# An antibody Fv against the bacterial Rho-binding antiterminator

The surface this antibody covers on the bacterial Rho-binding antiterminator takes in one face of a helix, the neighbouring strands and the loops between them. It mixes acidic side chains, small hydrophobic patches and exposed backbone.

Target sequence: MKPEADQAYIPISCSIHDELLAAVMAKEPCELDCLSESGTMTRICGRIVDVYSRVGAEYLQLEDGTTLRLDRLRKFNGKSVHPA

Starting Fv: VH: DVQLQESGPSLVKPSQTLSLTCSVTGDSITSDDWSWIRKFPGNRLEYMGYVSYRGYTYYNPSLKSRISITRDTSKNQYYLDLNSVTTEDTATYYCANRFGEYWGQGTLVTVSA VL: DIVLTQSPATLSVTPGNSVSLSCRASQSIAKSLHWYQQKSHESPRLLIKAADELESGIPSRFSGSGSGTDFTLSINSVETEDFGMYFCQQSKFQQHTFGGGTKLEIK

Backbone model:
Amino acid sequence: MKPEADQAYIPISCSIHDELLAAVMAKEPCELDCLSESGTMTRICGRIVDVYSRVGAEYLQLEDGTTLRLDRLRKFNGKSVHPA
Amino acid sequence: DVQLQESGPSLVKPSQTLSLTCSVTGDSITSDDWSWIRKFPGNRLEYMGYVSYRGYTYYNPSLKSRISITRDTSKNQYYLDLNSVTTEDTATYYCANRFGEYWGQGTLVTVSA
Amino acid sequence: DIVLTQSPATLSVTPGNSVSLSCRASQSIAKSLHWYQQKSHESPRLLIKAADELESGIPSRFSGSGSGTDFTLSINSVETEDFGMYFCQQSKFQQHTFGGGTKLEIK
């Protein structure tokens, strides 16, 4: 299981969250720089199809089924992501 | 344990607004996304929409001009308003978290003159 | 909208036998498919999430499989409390949709 399951979720800013929602509506591929489960930076590309909440944490889902807990996101289309 | 309970009228006249309340206990509504789902006579389920934990809404396009989902975080409640109802809106209405882990008991709303 | 087609509409089974219920999506939904049970006068109960993940508290005789467009709910050794309606539901996009249901009844 992923290390982030043992960590308290830290919400991202409202402005970045709004951009993620806008990306769902735009249906365009996005570039995401995020921390992997091992703590290394990785880049994921794809179309975001949903942004949602479960059990006190926020997630996005890519078209290929990949999910990401939003507090692991560090950049969105080159823009830095910071806590709310 | 999270519990959901629908409340509101069981009978609504055509052209009126159907208004329902979902009361949530055992967790804060700011920790999840919350939805309304209805089941028509004949066992057809329809997803009506949701309000997100941040307060954004999504509505089923078939209901978009008639539906409003709102919440009151201080009361830990969220609401359904469905305008201009017809007899075709007769259904059992459920509140549930968005991904269906928790459901209310359901409330039958009949729309008739 | 993504249409989910469940088959059969009704399935009659003797307790102790095993059954499989089908859900087919009109386009790929990856593994964003969930299964619910609804007994008479009860609310739906989540059984399987994400095609194959058993929900906490659900008996292990229930299992799910599939990805893309074809999904199956299996019940190994049906028990009397398993009779009722079974619905699939997809969550790939914001507009969730439900299948028409399969009624599982005693033979």
């Amino acid at each position: 299981m992923k290390p982030e399951a043992d960590q308290a979720y830290i919400p991202i800013s409202c402005s970045i969250h709004d951009e993620l929602l806008a990306a769902v509506m735009a249906k365009e591929p996005c570039e995401l720089d995020c921390l992997s489960e091992s703590g290394t930076m990785t880049r994921i590309c794809g179309r975001i199809v949903d942004v949602y909440s479960r059990v006190g944490a926020e997630y996005l889902q890519l078209e290929d089924g990949t999910t990401l807990r939003l507090d692991r996101l560090r950049k969105f289309n080159g823009k830095s992501v910071h806590p709310a | 344990d999270v519990q959901l309970q629908e409340s509101g009228p069981s009978l609504v006249k055509p052209s009126q607004t159907l208004s329902l309340t979902c009361s949530v206990t055992g967790d804060s509504i700011t920790s999840d996304d919350w939805s309304w789902i209805r089941k028509f006579p004949g066992n057809r389920l329809e997803y009506m929409g949701y309000v997100s934990y941040r307060g954004y809404t999504y509505y089923n396009p078939s209901l978009k001009s008639r539906i409003s989902i709102t919440r009151d975080t201080s009361k830990n409640q969220y609401y359904l308003d469905l305008n201009s109802v017809t007899t075709e809106d007769t259904a059992t209405y459920y509140c549930a978290n968005r991904f269906g882990e928790y459901w209310g008991q359901g409330t039958l709303v009949t729309v008739s003159a | 909208d993504i249409v989910l087609t469940q088959s059969p509409a009704t399935l009659s089974v003797t307790p102790g036998n095993s059954v499989s219920l089908s859900c087919r999506a009109s386009q790929s939904i990856a593994k964003s498919l969930h299964w619910y049970q609804q007994k008479s006068h009860e609310s739906p109960r989540l059984l399987i999430k994400a095609a194959d993940e058993l929900e906490s508290g659900i008996p292990s005789r229930f299992s799910g499989s599939g990805s893309g467009t074809d999904f199956t709910l299996s019940i190994n050794s049906v028990e009397t409390e398993d009779f009722g309606m079974y619905f699939c539901q997809q969550s790939k996009f914001q507009q969730h949709t439900f299948g028409g249901g399969t009624k599982l009844e005693i033979k």

Antibody residues are marked HC for the heavy chain or LC for the light chain, and unmarked residues belong to the target. Numbering is sequential along each chain. The structures and outcomes here are all predictions, with no experimental measurements behind them. Each mutant is made from and compared with the template, meaning the best design so far.

## The heavy-chain loops against strand and helix

What happens on changing HC tyrosine 53 to asparagine, in CDR-H2?

Result: The substitution is predicted to be strongly beneficial, and this mutant becomes the template. HC Tyr53 lies against target Ser53 and Glu58 and hydrogen bonds to the glutamate. Asparagine keeps the Ser53 contact and the hydrogen bond, giving up the packing against Glu58. A compact amide may serve this polar spot with less crowding, though the contacts alone do not explain so large a gain.

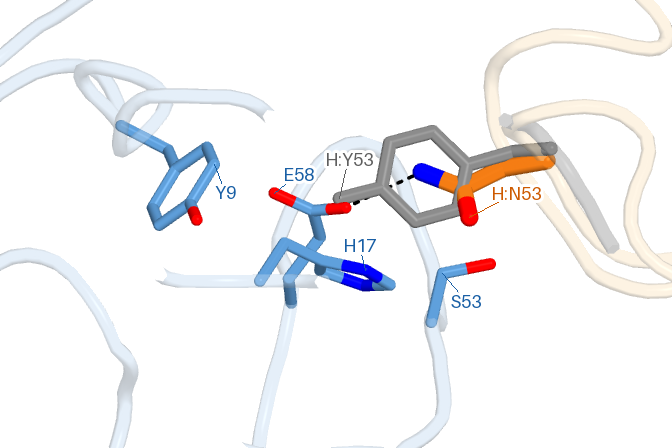
HC tyrosine 53 to asparagine, with the old side chain in gray, the new one in orange, and target Tyr9, His17, Ser53 and Glu58 in blue. These views use one predicted model apiece and draw its polar contacts as dashes; some don't hold up in repeat predictions, and the text doesn't count them.

What is the effect of HC aspartate 33 to leucine, in CDR-H1?

Result: It is predicted to destabilize the complex greatly, so the template stays. HC Asp33 sits against target Ser53 and hydrogen bonds to its backbone and side chain. The mutant cannot be placed reliably on the target, so its contacts are unknown. Leucine's side chain cannot hydrogen bond, which is a likely cause.

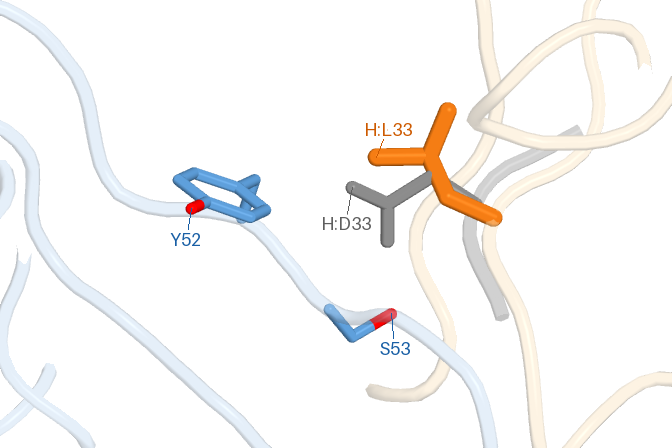
HC aspartate 33 to leucine, overlaid on the template's pose beside target Tyr52 and Ser53.

How does HC arginine 98 to tyrosine, in CDR-H3, fare?

Result: This mutant is predicted to be strongly deleterious and is dropped. HC Arg98 forms a salt bridge with target Asp50, whereas tyrosine yields no trustworthy model of the complex. A neutral ring is probably a poor partner for that carboxylate.

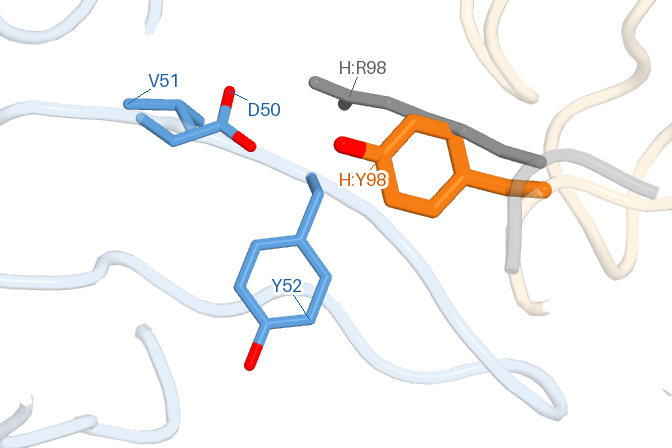
HC arginine 98 to tyrosine, overlaid on the template's pose near target Asp50, Val51 and Tyr52.

What about HC tyrosine 56 to histidine in CDR-H2, with HC phenylalanine 99 to isoleucine in CDR-H3?

Result: The pair is predicted to be deleterious and is not kept. On the target helix, HC His56 retains the tyrosine's hydrogen bond to Asp18 and contact with Leu21 but loses His17. HC Ile99 still meets target Arg54 but lacks the phenylalanine's contact with Tyr52. The lost aromatic packing may outweigh gains elsewhere, including a salt bridge from LC Lys92 to Glu63. Either substitution could be responsible.

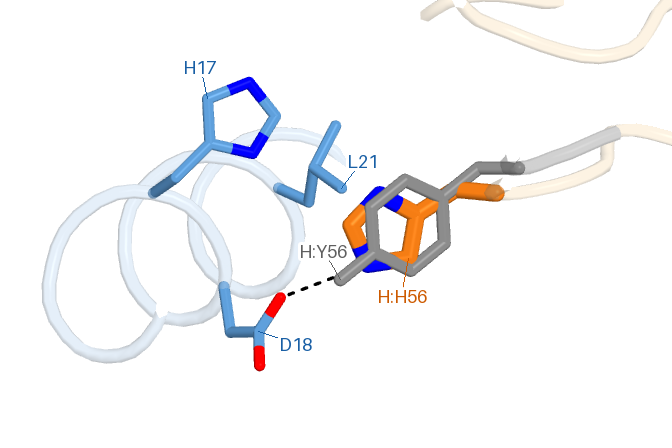
HC tyrosine 56 to histidine, with target His17, Asp18 and Leu21.

## The light-chain contacts and the heavy-chain salt bridges

What follows from HC arginine 98 to lysine, together with LC serine 32 to histidine in CDR-L1?

Result: Together they are predicted to destabilize the complex severely, and the template stands. HC Lys98 preserves the salt bridge to Asp50. LC His32 hydrogen bonds to Gln61 as the serine does, and also presses against it and bonds to the Glu63 backbone. LC Lys92 trades its own bond to that backbone for a salt bridge. These contacts offer no clear reason for the loss.

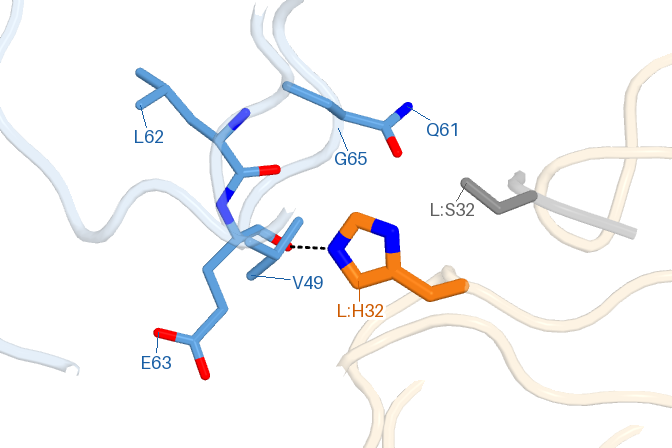
LC serine 32 to histidine, near target Val49, Gln61 and Glu63.

What does LC glutamine 94 to asparagine do in CDR-L3?

Result: The substitution is predicted to be strongly deleterious and is discarded. Either amide only grazes the target around Val24, Val49 and Asp50. Elsewhere, HC Asp33 loses its packing against Ser53, and LC Lys92 rearranges on Glu63. The interface may shift as a whole, but the local contacts do not account for the size of the effect.

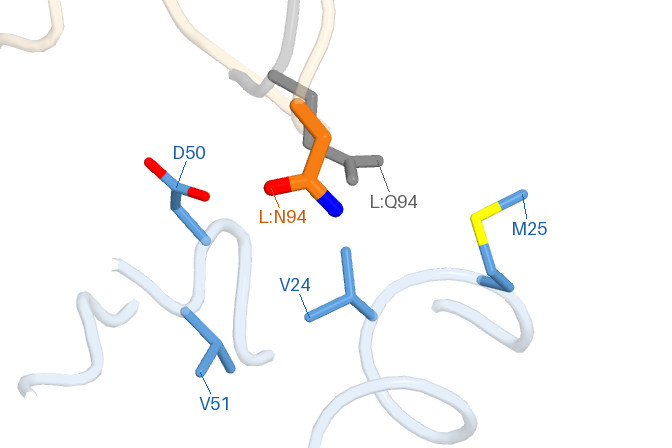
LC glutamine 94 to asparagine, with target Val24, Met25, Asp50 and Val51.

How does the complex respond to HC arginine 54 to glutamine in CDR-H2, plus LC phenylalanine 93 to isoleucine in CDR-L3?

Result: A large destabilization is predicted, and neither substitution is kept. In the template, HC Arg54 pairs with Glu58, rests on His17 and hydrogen bonds to the Ile12 backbone, while LC Phe93 covers Val49. No dependable arrangement emerges for the mutant. The loss of the charge, the ring or both could explain this.

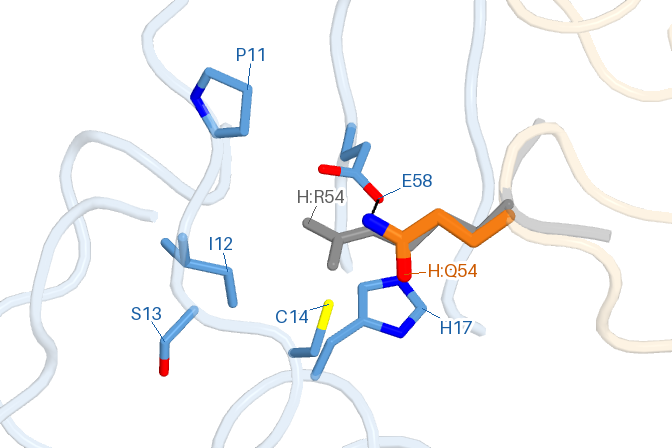
HC arginine 54 to glutamine, near target Ile12, His17 and Glu58.

## Around the target's Gly56 loop

What comes of HC serine 31 to leucine, in CDR-H1?

Result: It is predicted to be neutral, and the template is unchanged. HC Ser31 makes backbone-to-backbone hydrogen bonds with Val55 and Gly56. Leucine loses the Val55 bond, keeps the Gly56 bond and adds packing on that glycine. Since the bonding runs through the main chain, the side chain may have some freedom.

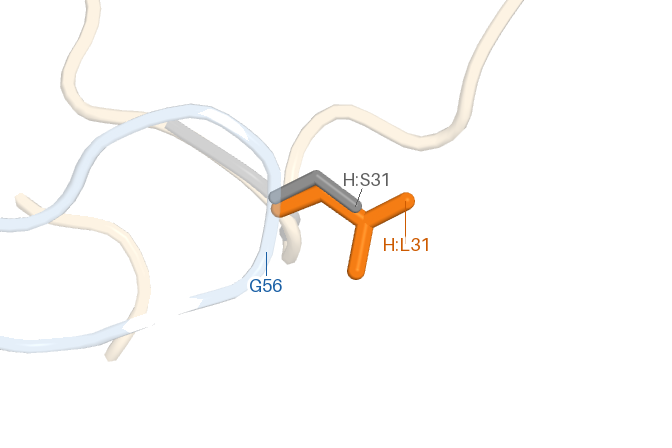
HC serine 31 to leucine, beside target Gly56.

And HC serine 31 to arginine, combined with HC arginine 98 to lysine?

Result: This combination is predicted to stabilize the complex and becomes the template. HC Arg31 keeps the backbone bonds to Val55 and Gly56 and also leans on Gly56. HC Lys98 holds the Asp50 salt bridge and adds contact with Tyr52. Extra packing with the polar contacts intact may be the benefit, though neither substitution is tested alone. Lysine is evidently tolerated here, which casts suspicion on LC His32 in the earlier pairing.

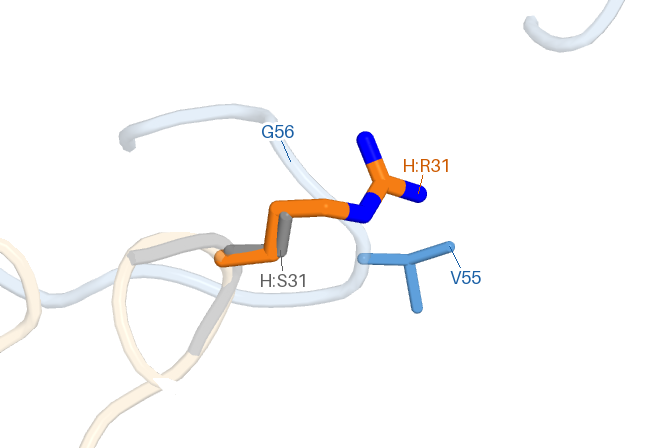
HC serine 31 to arginine, with target Val55 and Gly56.

What is the outcome of HC asparagine 53 to serine, with HC glutamate 101 to proline in CDR-H3?

Result: The mutant is predicted to be neutral and is not carried forward. HC Ser53 hydrogen bonds to target Ser53, replacing the asparagine's packing there and its bond to Glu58. Proline removes the salt bridge to target Arg54, and HC Asp33 loses part of its hydrogen bonding. That salt bridge may be dispensable, unless the serine compensates.

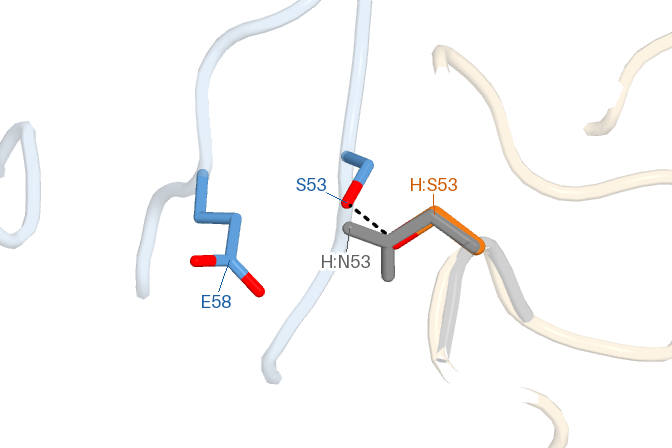
HC asparagine 53 to serine, with target Ser53 and Glu58.

## Along the target strands

How do HC aspartate 33 to glutamate and LC phenylalanine 93 to leucine fare together?

Result: They are predicted to be strongly deleterious, so the template remains. HC Glu33 keeps contact with Tyr52 but loses the aspartate's whole hold on Ser53. LC Leu93 meets Val24 and Lys27 instead of Val49, and LC Ser32 no longer bonds to Gln61. Glutamate may be too long for the Ser53 site despite its matching charge, although the leucine could share the blame.

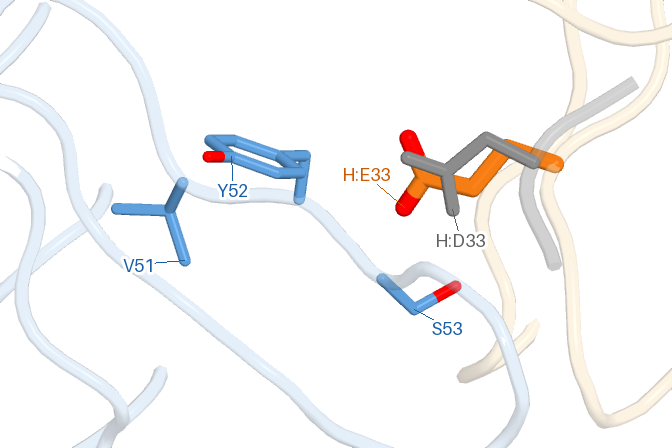
HC aspartate 33 to glutamate, with target Val51, Tyr52 and Ser53.

What happens with LC lysine 92 to leucine and LC glutamine 94 to arginine, both in CDR-L3?

Result: The pair is predicted to be beneficial and enters the template. LC Leu92 gives up the lysine's hydrogen bond to the Glu63 backbone, but extends its packing from Glu63 to Val49 and Gln61. The backbones of LC Ser91 and LC Leu92 now bond to Gln61 in place of LC Ser32. LC Arg94 settles against Val24 and Asp50, which glutamine only brushes. The loop seems to sit more snugly, with the credit belonging to the pair.

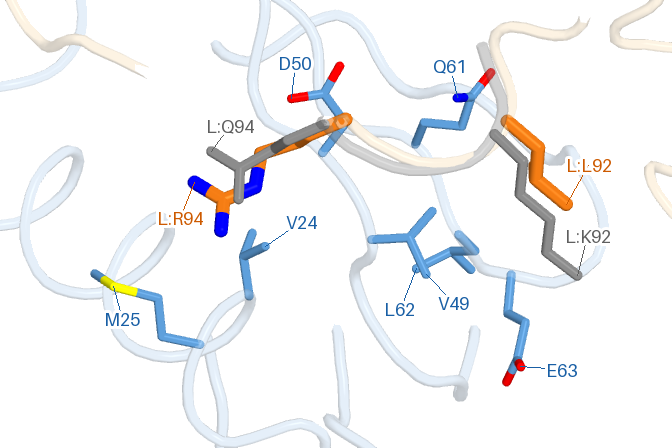
LC lysine 92 to leucine and LC glutamine 94 to arginine, near target Val24, Val49, Asp50, Gln61 and Glu63.

What does HC aspartate 33 to tyrosine do?

Result: It is predicted to destabilize the complex greatly and is set aside. The tyrosine spreads over Val51, Tyr52 and Ser53 and bonds to the Val51 backbone. However, the hydrogen bonds to Ser53 from HC Asp33 and the HC Asp32 backbone disappear. Broader packing apparently cannot replace this short-range polar fit.

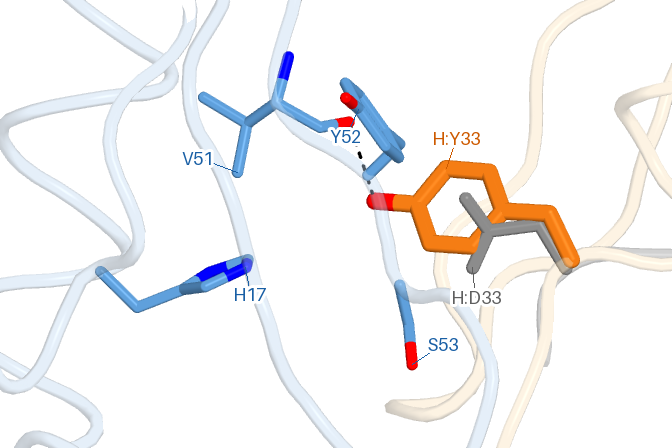
HC aspartate 33 to tyrosine, with target His17, Val51, Tyr52 and Ser53.

What about HC lysine 98 to arginine, alongside HC phenylalanine 99 to glutamate?

Result: The prediction is deleterious, and the template holds. HC Arg98 keeps the lysine's contacts with Asp50 and Tyr52 and adds a bond to the Val51 backbone. HC Glu99 touches target Arg54 without forming a salt bridge and, like isoleucine earlier, loses Tyr52. This points to a role for the ring, although neither mutant isolates it.

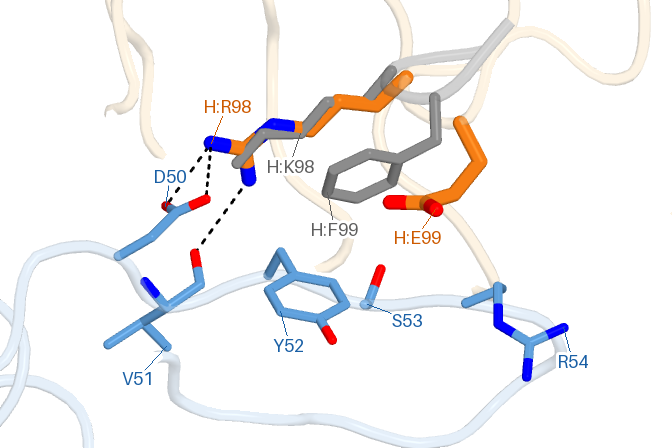
HC lysine 98 to arginine and HC phenylalanine 99 to glutamate, along target Asp50 through Arg54.

## CDR-L3 at the Val49 patch

What is the effect of LC leucine 92 to valine?

Result: Valine is predicted to destabilize the complex, so leucine stays. The backbone hydrogen bond to Gln61 survives, but the packing against Val49, Gln61 and Glu63 is gone. The shorter side chain probably cannot reach across this patch.

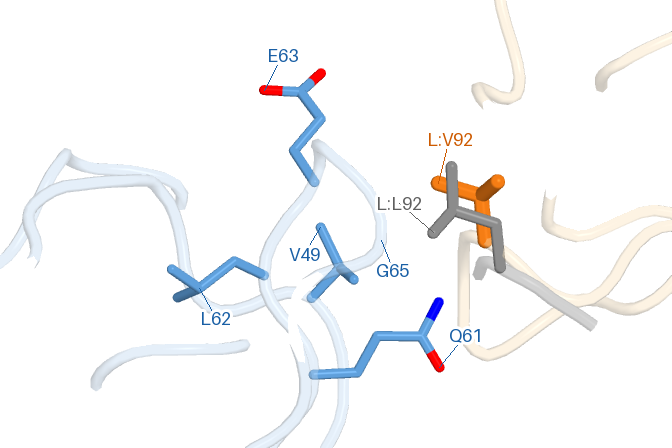
LC leucine 92 to valine, near target Val49, Gln61 and Glu63.

What follows from LC alanine 30 to lysine in CDR-L1, with LC phenylalanine 93 to arginine?

Result: This mutant is predicted to be deleterious and is not adopted. LC Lys30 lies against Asp64, which alanine scarcely reaches. LC Arg93 exchanges the ring's packing on Val49 and Glu63 for a salt bridge with Glu63, but comes close to the positive Arg47. LC Leu92 also loses its packing on Val49 and Gln61. Repulsion and lost hydrophobic contact may outweigh the new ion pair, though the substitutions' effects cannot be separated.

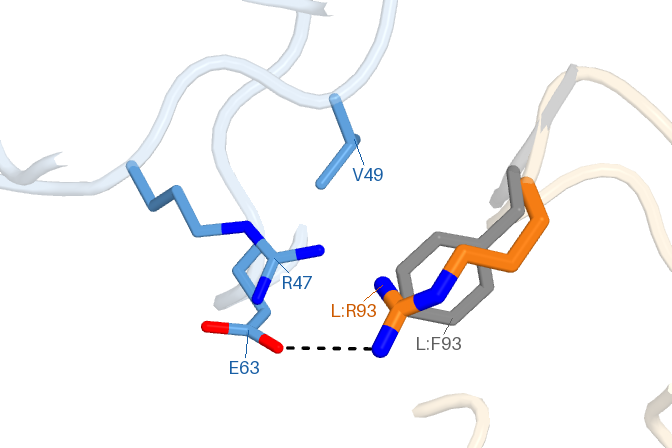
LC phenylalanine 93 to arginine, with target Arg47, Val49 and Glu63.

## The whole interface

The best design carries HC serine 31 to arginine, HC tyrosine 53 to asparagine, HC arginine 98 to lysine, LC lysine 92 to leucine and LC glutamine 94 to arginine. Together these are predicted to stabilize the complex greatly relative to the start, and the interface is modelled with confidence.

Final Fv: VH: DVQLQESGPSLVKPSQTLSLTCSVTGDSITRDDWSWIRKFPGNRLEYMGYVSNRGYTYYNPSLKSRISITRDTSKNQYYLDLNSVTTEDTATYYCANKFGEYWGQGTLVTVSA VL: DIVLTQSPATLSVTPGNSVSLSCRASQSIAKSLHWYQQKSHESPRLLIKAADELESGIPSRFSGSGSGTDFTLSINSVETEDFGMYFCQQSLFRQHTFGGGTKLEIK

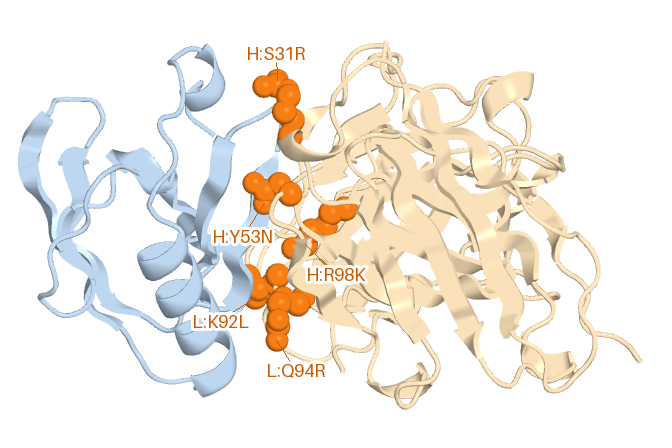
The final complex, with the target in pale blue, the antibody in pale orange and the side chains that differ from the start as orange spheres.

In the heavy chain, the predictions favor short polar side chains around target Ser53: HC Asp33 above all, and asparagine over tyrosine at HC position 53. They favor a positive charge at HC position 98, facing Asp50. Paired substitutions suggest, less firmly, keeping HC Arg54 against Glu58 and the rings of HC Tyr56 and HC Phe99 on the helix and Tyr52. HC position 31 bonds through its backbone and accepts larger side chains.

In the light chain, the predictions favor hydrophobic cover of Val49 by LC Leu92 and LC Phe93, accompanied by the long LC Arg94 reaching Val24 and Asp50. They argue against replacing HC Asp33, shortening LC positions 92 or 94 and, more tentatively, removing the rings at HC positions 56 and 99 or placing a positive charge beside target Arg47.